Mutating a minibinder against a PTS EIIA domain

The target is a PTS EIIA type-1 domain-containing protein from Lactobacillaceae.

Target sequence: MFGFNKHESTDELIAPIDGTIVNLKTVSDPVFAQGMMGDGFAIKPDLSSSELLAPISGKVTVAQGHAVGIERDDGLEFLIHIGIDTVSLKGAPFTIFVKQGKKVKAGTPLVDIDWNQIITNKLDPTVMVLIPNSKTNLGSLNVAEEPVTKNQSIGQATAK

Starting binder, 64 residues: MSKREEAKELAARIKYEDLSEEQRKKLSEILRGLIKNANDEKEQEKLYEELLKILKEILEEKEK

Here is the predicted structure of the unmutated complex.
């Protein structure tokens, strides 16, 4: 009998928003697509879904309008980046519910998104879930490329 | 053309898998800094200058 499997439940990822998971290499910005911000995955969002949830539990390390960082208890760092070039909107589309230092659980609302401001400015709304320390700290990332609904279990990220 | 747009153009010309561990670490530090300091225009300008410098150095090494 195995005595312990708790690491698998702490490794779980949930979908932060409704949409379709796609390979990070397909995103239009080469900084992200080539892995310069780490391994990860992307979601083509359902634009009728405006609330972005934490995909994992941890401590908020960054809370900017277009991006929220969360560090998991095992040290794996996550960065949720909303859209491409959306830093240029200077936070206007985003209502942030968290601040640096807050502890959150998977499923905690992080940001409410006004997609109209992103689309009207002709920016790509693709959401990215990135792992900036993946080269040193990520053992495996398993996420299926398929349609998802927010709060759905979508796979696992296991630390080294 | 903005420094951000220039950096994206240079990044598209780089094969990330060909970079040294030192180059990848430096890029990661700069890019993380840009996210962390999104509301500090002076820090943004400094970090984009550093980003453009390293991207240009990488490309010059590849072209030799």
């Amino acid at each position: 009998m195995f005595g312990f499997n708790k690491h698998e439940s702490t490794d779980e990822l949930i979908a932060p928003i409704d949409g379709t998971i796609v390979n990070l290499k397909t995103v239009s910005d080469p900084v992200f697509a080539q892995g310069m911000m780490g391994d990860g995955f992307a979601i083509k969002p359902d634009l009728s879904s405006s609330e972005l949830l934490a995909p994992i539990s941890g401590k908020v390390t960054v809370a900017q309008g277009h991006a929220v960082g969360i560090e998991r208890d095992d040290g794996l760092e996550f960065l949720i980046h909303i859209g491409i070039d959306t830093v240029s909107l200077k936070g206007a589309p985003f209502t942030i519910f968290v601040k640096q230092g807050k502890k959150v659980k998977a499923g905690t609302p992080l940001v409410d998104i006004d997609w109209n401001q992103i689309i009207t400015n002709k920016l790509d709304p693709t959401v990215m879930v990135l792992i900036p320390n993946s080269k040193t700290n990520l053992g495996s990332l398993n996420v299926a490329e398929e349609p998802v609904t927010k709060n759905q279990s979508i796979g696992q990220a296991t630390a080294k | 053309m903005s420094k951000r747009e220039e950096a994206k153009e240079l990044a598209a010309r780089i094969k990330y898998e060909d970079l040294s561990e030192e180059q990848r670490k430096k890029l990661s530090e700069i890019l993380r800094g840009l996210i962390k300091n999104a509301n500090d225009e002076k820090e943004q300008e400094k970090l984009y200058e550093e980003l453009l410098k390293i991207l240009k150095e990488i490309l010059e090494e590849k072209e030799k």

All structures and binding outcomes described here are computed predictions, not laboratory measurements.

1. Problem: Consider A12V in the starting binder, the first parent sequence. Ala12, in helix 1, rests against the target's Pro30. Does the mutation raise, lower, or preserve predicted binding? Solution: It lowers it, and the parent sequence stays. Val12 still meets Pro30, and the binder's Lys8 even gains a salt bridge to the target's Asp29, so the contacts do not explain the decline.

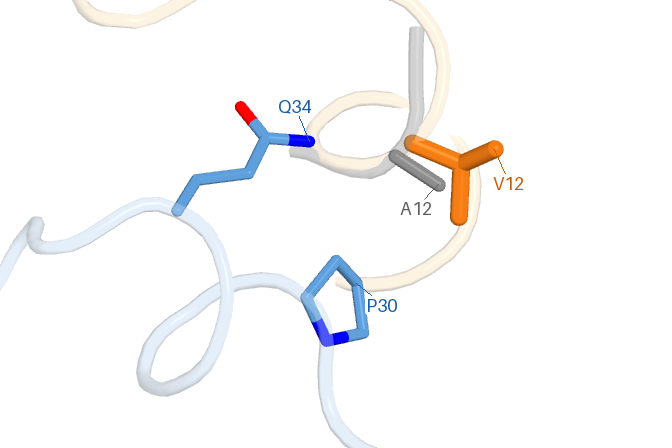
A12V beside the target's Pro30 and Gln34, with the old side chain gray, the new one orange and target residues blue. Dashes in these pictures mark polar contacts in a single prediction; the text counts only contacts that most of the models share.

2. Problem: The binder's Ala38, in the loop after helix 2, lies against the target's Gln64. Is the A38Y candidate worth pursuing? Solution: No, it is predicted to bind worse and is set aside. Tyr38 reaches the target's Gln64, Gly65, His66 and Lys90 and hydrogen-bonds to the Gly65 backbone. However, the binder's neighboring Asn39 loses its hydrogen bond to Gln64, so fitting the ring may cost this loop more than it gains.

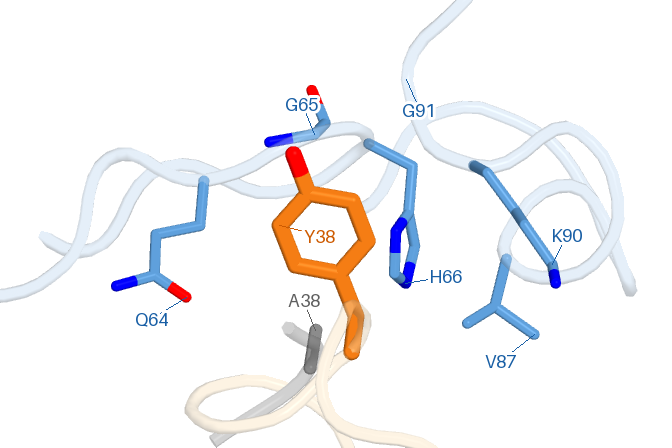
A38Y with the target's Gln64, Gly65, His66 and Lys90.

3. Problem: The binder's Lys8, in helix 1, touches the target's Asp29 and forms a salt bridge with Asp85. Ile14, in the following loop, makes a backbone hydrogen bond to the target's Gln34. If K8Y/I14L went in, would the complex be more or less stable? Solution: Far less stable, by prediction, and the pair is dropped. The binder cannot be placed reliably, so there are no new contacts to read. Removing a positive charge beside two aspartates is a plausible cause, but Leu14 may share the blame.

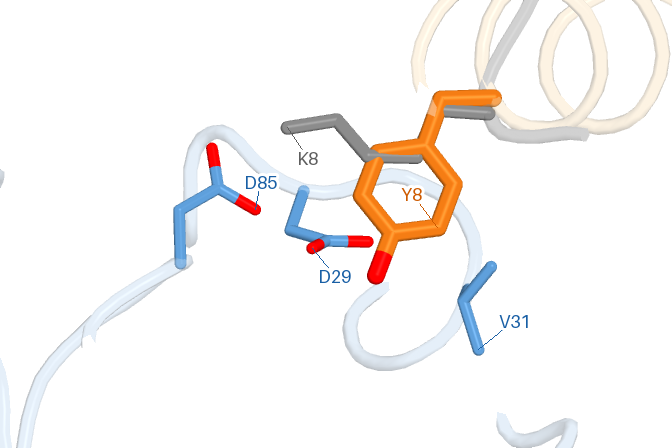
K8Y with the target's Asp29, Val31 and Asp85.

4. Problem: The binder's loop residue Tyr16 lies along the target's Gln34, Gly35 and Met36, with a backbone hydrogen bond to Gln34. Glu41, in helix 3, only grazes the target's Lys90. Does Y16D/E41P damage the interface? Solution: No, it is predicted to benefit binding, and this becomes the parent sequence. Asp16 forms a salt bridge with the target's Lys135, while Pro41 makes no lasting contact. The binder's Ala11, Ile14 and Arg24 gain contacts with the target's Val31, Met36 and Lys135, respectively, although the backbone bonds to Gln34 and the binder's Ala38 contact with Gln64 are lost. The charge pair may help, and proline may steady the start of helix 3, but their effects cannot be separated.

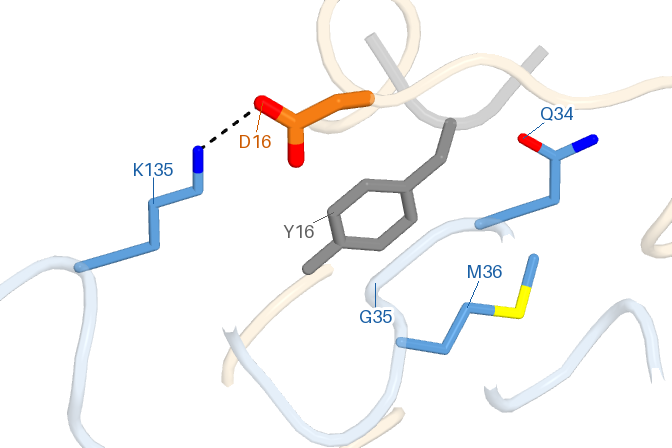
Y16D with the target's Gln34, Gly35, Met36 and Lys135.

5. Problem: Ser28, in the binder's helix 2, hardly reaches the target's Met36, Met37 and Pro132. Where does S28Q stand relative to the parent sequence? Solution: Ahead in predicted binding, so it is carried forward. Gln28 hydrogen-bonds to the backbones of Met36 and Pro132 and lies against Met37 and Pro132. The longer side chain probably spans a gap that serine cannot, bringing its amide to the target's main chain.

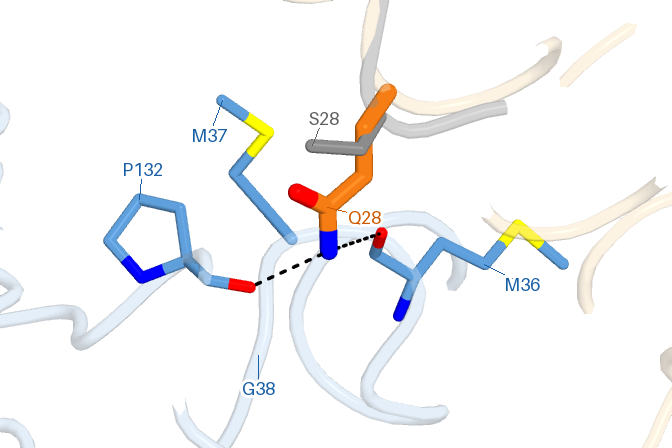
S28Q with the target's Met36, Met37 and Pro132.

6. Problem: In the current parent sequence, Ala38 only brushes the target's Gln64, His66 and Val87. True or false: A38Y would impair recognition of the target. Solution: False; recognition is predicted to improve, and Tyr38 is kept. The ring lies against the target's Gln64, Gly65, Lys90 and Gly91. The binder's Ile35 gains the target's Ala67, while its Leu31 loses Met36. Unlike in candidate 2, no Asn39 hydrogen bond is sacrificed, and the alanine being replaced has little contact. The intervening mutations may have left this loop better placed to accept a ring.

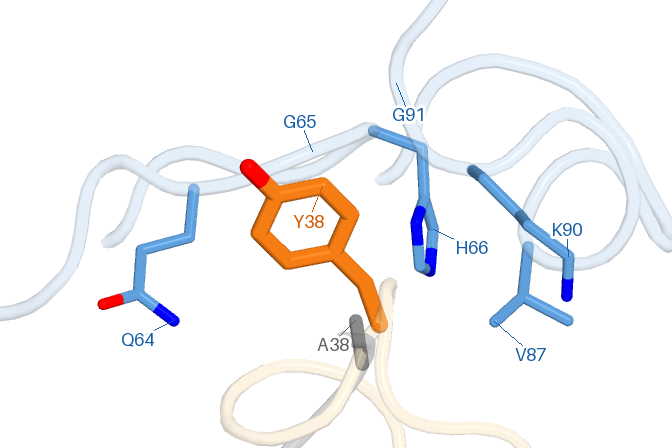
A38Y with the target's Gln64, Gly65, Lys90 and Gly91.

7. Problem: Consider K8Y alone. The binder's Lys8 now touches the target's Asp29 and Pro30 and keeps its salt bridge to Asp85. Does predicted binding rise, fall, or hold? Solution: It falls, so lysine stays. Tyr8 touches all three residues and hydrogen-bonds to both aspartates, but the salt bridge is gone, and the binder's Ala11 and Leu55 lose the target's Met36. Neutral hydrogen bonds appear to be a poor substitute for positive charge at this acidic patch.

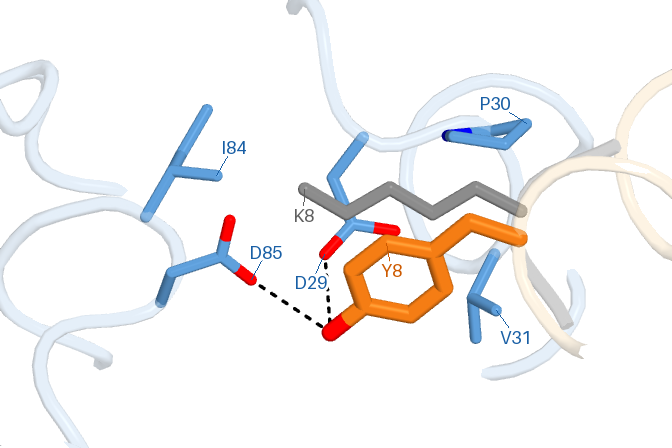
K8Y with the target's Asp29, Pro30 and Asp85.

8. Problem: The binder's Lys8 pairs with the target's Asp85, and Ala11, nearby in helix 1, sits against the target's Pro30, Val31 and Met36. Is K8G/A11V worth pursuing? Solution: No, it is predicted to bind far worse and is discarded. Gly8 has only a faint contact with Pro30. Val11 keeps alanine's partners, but the binder's Ala12 loses Pro30 and its backbone hydrogen bond to the target's Gln34. The missing charge, glycine's flexibility and crowding by a branched side chain could each contribute.

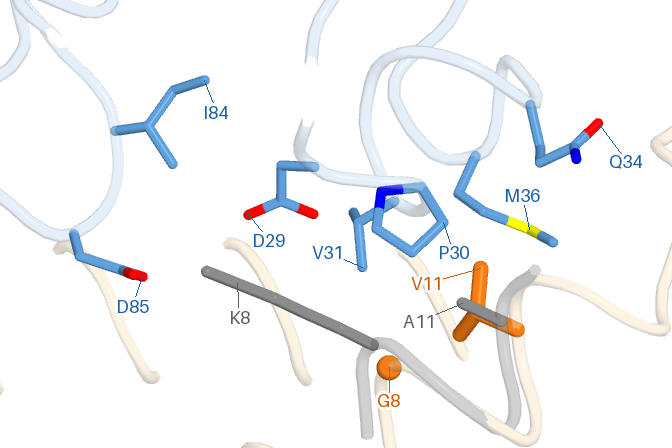
K8G/A11V with the target's Pro30, Val31, Met36 and Asp85.

9. Problem: The binder's Leu27, in helix 2, rests on the target's Met36, and its loop residue Asn39 skims the target's Lys90. If L27I/N39K went in, would the complex be more or less stable? Solution: More stable, by prediction, making this the new parent sequence. Ile27 still meets Met36, Lys39 still only skims Lys90, and the binder's Pro41 now settles against Lys90. A subtle improvement in fit is possible, but the contacts explain little and neither mutation can be credited alone.

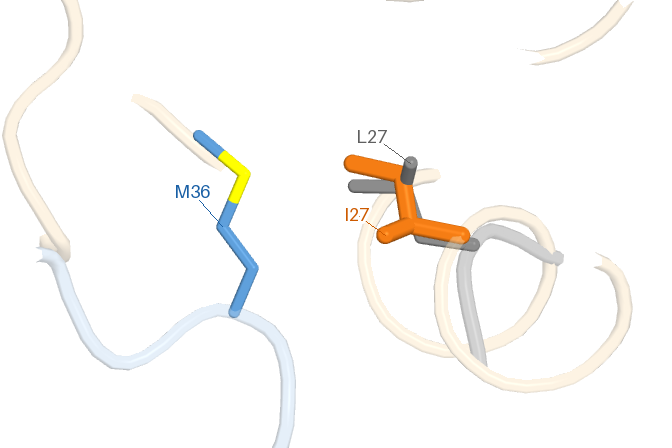
L27I with the target's Met36.

10. Problem: The binder's Ala11 nestles among the target's Pro30, Val31 and Met36. Does A11Q damage the interface? Solution: Yes, predicted binding suffers greatly, and alanine stays. Gln11 touches the same three residues, but the binder's Lys8 loses the target's Asp29, and its Arg24 loses a hydrogen bond to the target's Gly35 backbone. A long polar side chain probably fits this snug nonpolar site badly and displaces contacts around it.

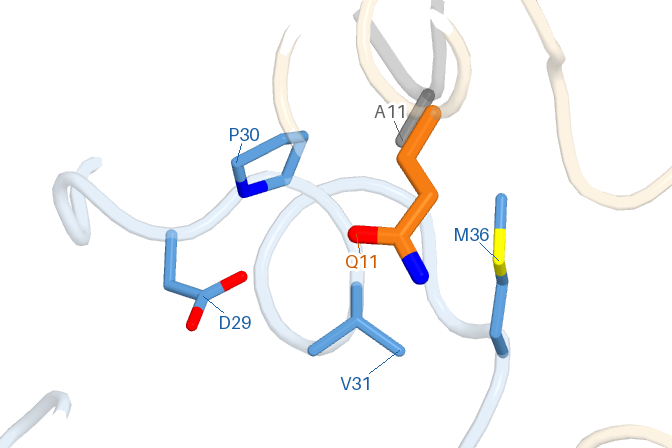
A11Q with the target's Asp29, Pro30, Val31 and Met36.

11. Problem: The binder's Ala11 occupies that same site, while its Asp16 pairs with the target's Lys135. Where does A11D/D16E stand relative to the parent sequence? Solution: Far behind in predicted binding, so it is dropped. Asp11 hydrogen-bonds to the target's Val31 backbone but places a charge among nonpolar groups. Glu16 loses the salt bridge and lies near the target's Asp39, which is also negative. The binder's Ala12 and Arg24 lose their hydrogen bonds to the target's Gln34 and Gly35. Either mutation could plausibly do harm.

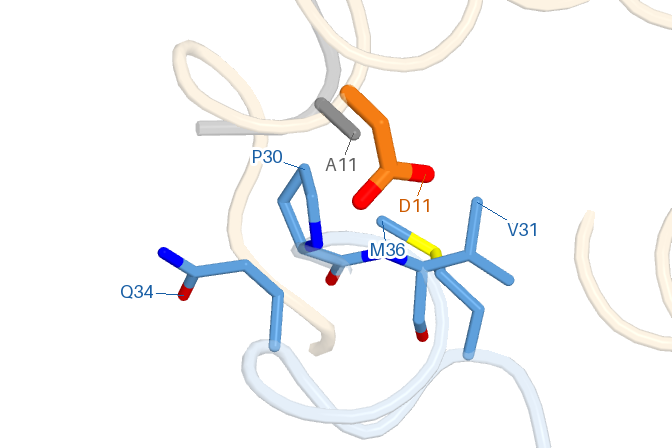
A11D with the target's Pro30, Val31, Gln34 and Met36.

12. Problem: The binder's Ala12 touches the target's Pro30 and makes a backbone hydrogen bond to Gln34. True or false: A12L would impair recognition. Solution: False; predicted recognition stays about steady, and the parent sequence is retained. Leu12 keeps both interactions and adds none. A backbone bond needs no particular side chain, and the extra bulk apparently finds room without finding a partner.

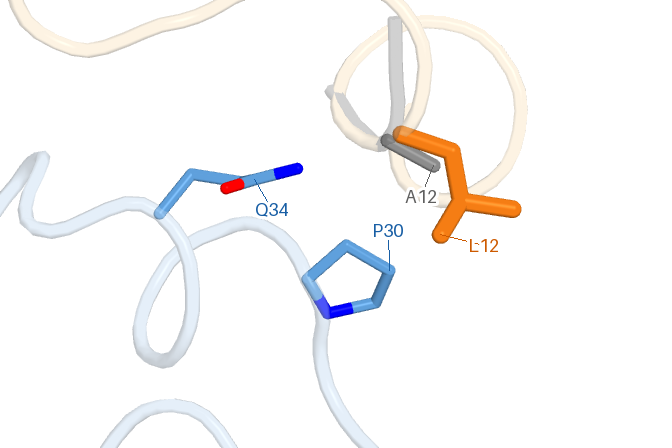
A12L with the target's Pro30 and Gln34.

13. Problem: Consider L31Y. Leu31, in the binder's helix 2, lies against the target's Val31 and Met37. Does the mutation raise, lower, or preserve predicted binding? Solution: It roughly preserves it, and leucine stays. Tyr31 keeps both partners and adds the target's Phe32, while the binder's Arg32 loses Met37. This hydrophobic patch seems to accept a ring, with gain and loss perhaps cancelling.

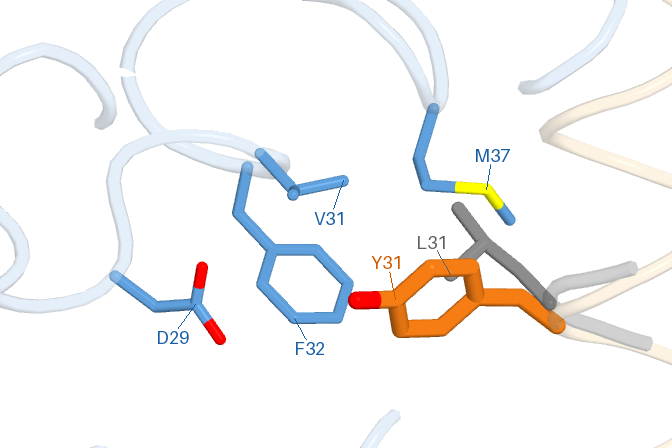
L31Y with the target's Val31, Phe32 and Met37.

14. Problem: Arg13, in the binder's helix 1, has no persistent contact with the target. Is R13K worth pursuing? Solution: Not for binding, which is predicted to be essentially unchanged, so it is not adopted. Lys13 is also out of contact. Exchanging one positive side chain for another away from the interface probably changes little that the target encounters.

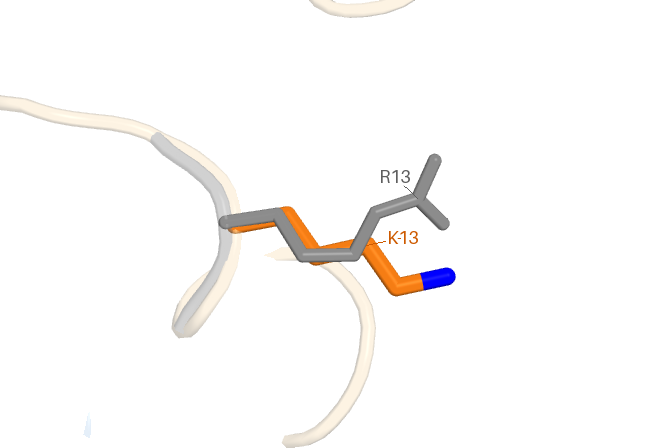
R13K, with no target residue near enough to be drawn.

15. Problem: The binder's Lys8 touches the target's Asp29, Pro30 and Asp85, whereas Leu51, in helix 3, makes no regular contact. If K8G/L51K went in, would the complex be more or less stable? Solution: Less stable, by prediction, and the parent sequence stands. Gly8 and Lys51 only graze the target's Pro30 and Val31, respectively. The binder's Leu31 gains the target's Phe32, but its Ala11 loses Val31 and Met36. Losing the Asp85 salt bridge fits the other results at position 8, though Lys51 may also disturb the binder's own packing.

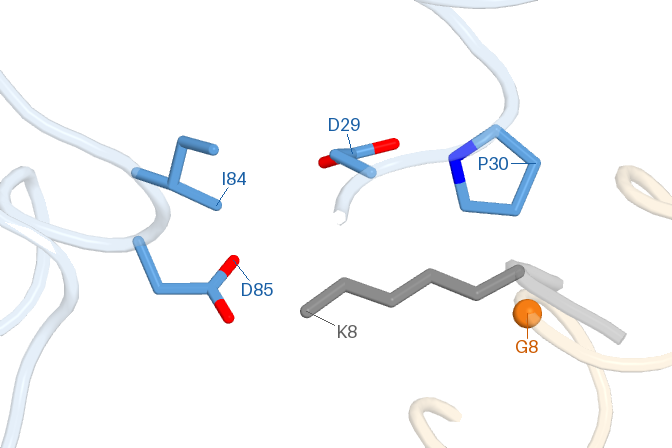
K8G with the target's Asp29, Pro30 and Asp85.

16. Problem: In the binder's helix 3, Leu51 stays clear of the target and Leu55 touches the target's Met36. Does L51P/L55F damage the interface? Solution: Yes, predicted binding suffers, and neither mutation is kept. Pro51 makes no lasting contact, and Phe55 still meets Met36. A few contacts appear elsewhere, including a salt bridge from the binder's Lys8 to the target's Asp29, but its Ala11 again loses Val31 and Met36. Proline within the helix may distort the fold, or the larger ring may crowd the site.

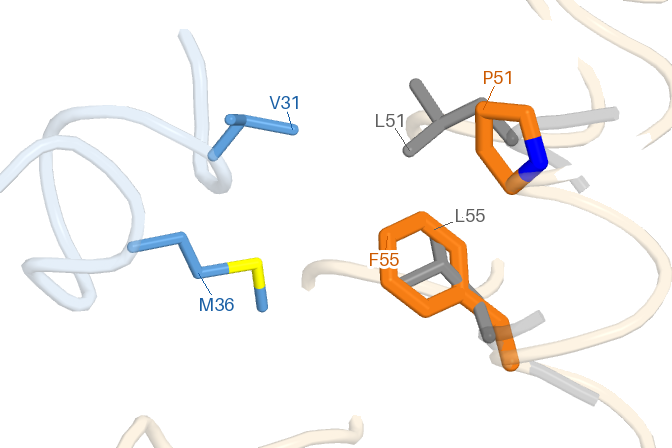
L51P/L55F with the target's Val31 and Met36.

17. Problem: The binder's Ala12 meets the target's Pro30 and Gln34, and its Leu31 meets the target's Val31 and Met37. Where does A12V/L31M stand relative to the parent sequence? Solution: About level in predicted binding, so the parent sequence remains. Val12 keeps alanine's contacts, and Met31 adds the target's Phe32. The binder's Arg24 loses its bond to the target's Gly35, and its Arg32 loses Met37. Valine's cost in candidate 1 may depend on its surroundings, or methionine may offset it here.

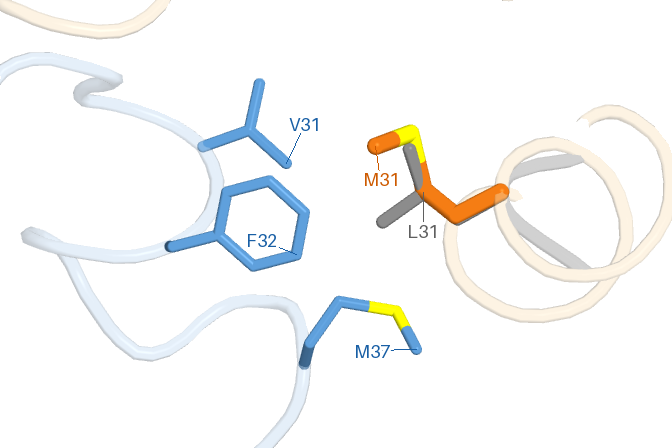
L31M with the target's Val31, Phe32 and Met37.

18. Problem: The binder's Ala12 contacts the target's Pro30 and Gln34, while Gln44, in helix 3, rests on the target's Val87. True or false: A12S/Q44N would impair recognition. Solution: False; recognition is predicted to hold about steady, and the parent sequence is unchanged. Ser12 preserves both interactions, while the shorter Asn44 hardly reaches Val87. This suggests that close contact with Val87 contributes little.

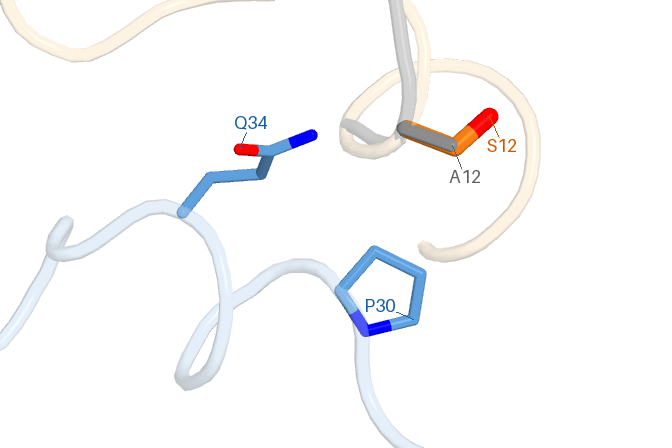
A12S with the target's Pro30 and Gln34.

19. Problem: Consider Y38S. The binder's Tyr38 covers the target's Gln64, Gly65, Lys90 and Gly91. Does the mutation raise, lower, or preserve predicted binding? Solution: It lowers it, so tyrosine stays. Ser38 only brushes the target's Gln64, Val87 and Lys90. The binder's Ile35 and Lys39 move against Gln64 and Lys90, but Ile35 loses its backbone bond to Gln64 and Pro41 loses Lys90. Serine keeps a hydroxyl, which suggests that the ring's reach and breadth are what matter in this parent sequence.

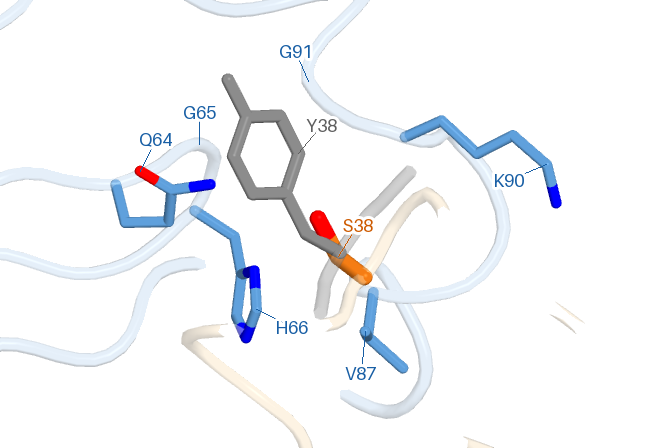
Y38S with the target's Gln64, Gly65, Val87 and Lys90.

The best design is candidate 9, carrying Y16D/L27I/S28Q/A38Y/N39K/E41P. It is predicted to bind far better than the starting binder, with a confidently modelled interface.

Final sequence: MSKREEAKELAARIKDEDLSEEQRKKIQEILRGLIKNYKDPKEQEKLYEELLKILKEILEEKEK

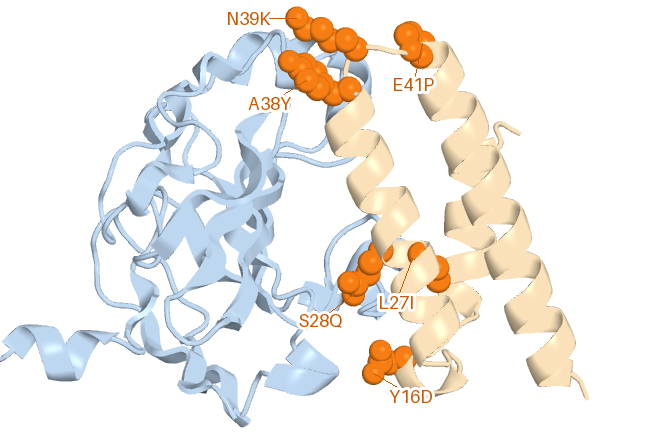
The final complex, with the target pale blue, the binder pale orange and side chains that differ from the start as orange spheres.

The predictions favor a binder that covers the target's hydrophobic Pro30, Val31, Met36 and Met37. Binder position 11 does best as a small, nonpolar alanine, with hydrophobic residues at 14, 19, 27, 31 and 55 completing the cover. Around this center, they favor lysine at 8 for the target's Asp85 and glutamine at 28 for the backbones of Met36 and Pro132. Aspartate at 16 pairs with the target's Lys135, though its benefit is never isolated. Tyrosine at 38 helps beside the target's Gln64 and Lys90, but only in the later parent sequence. The binder's Arg4 and Arg32 form salt bridges to Asp85 and Glu77, and its Ile35 rests on Ala67 and Leu79, but these positions are untested.

In the final design, positions 12, 13, 31 and 44 tolerate the mutations tried without predicted gain. The predictions argue against removing the charge at 8, enlarging 11 or shrinking 38 and, less certainly, against lengthening 16 or putting proline or lysine at 51. Added contacts alone do not assure better predicted binding, especially when they displace existing ones.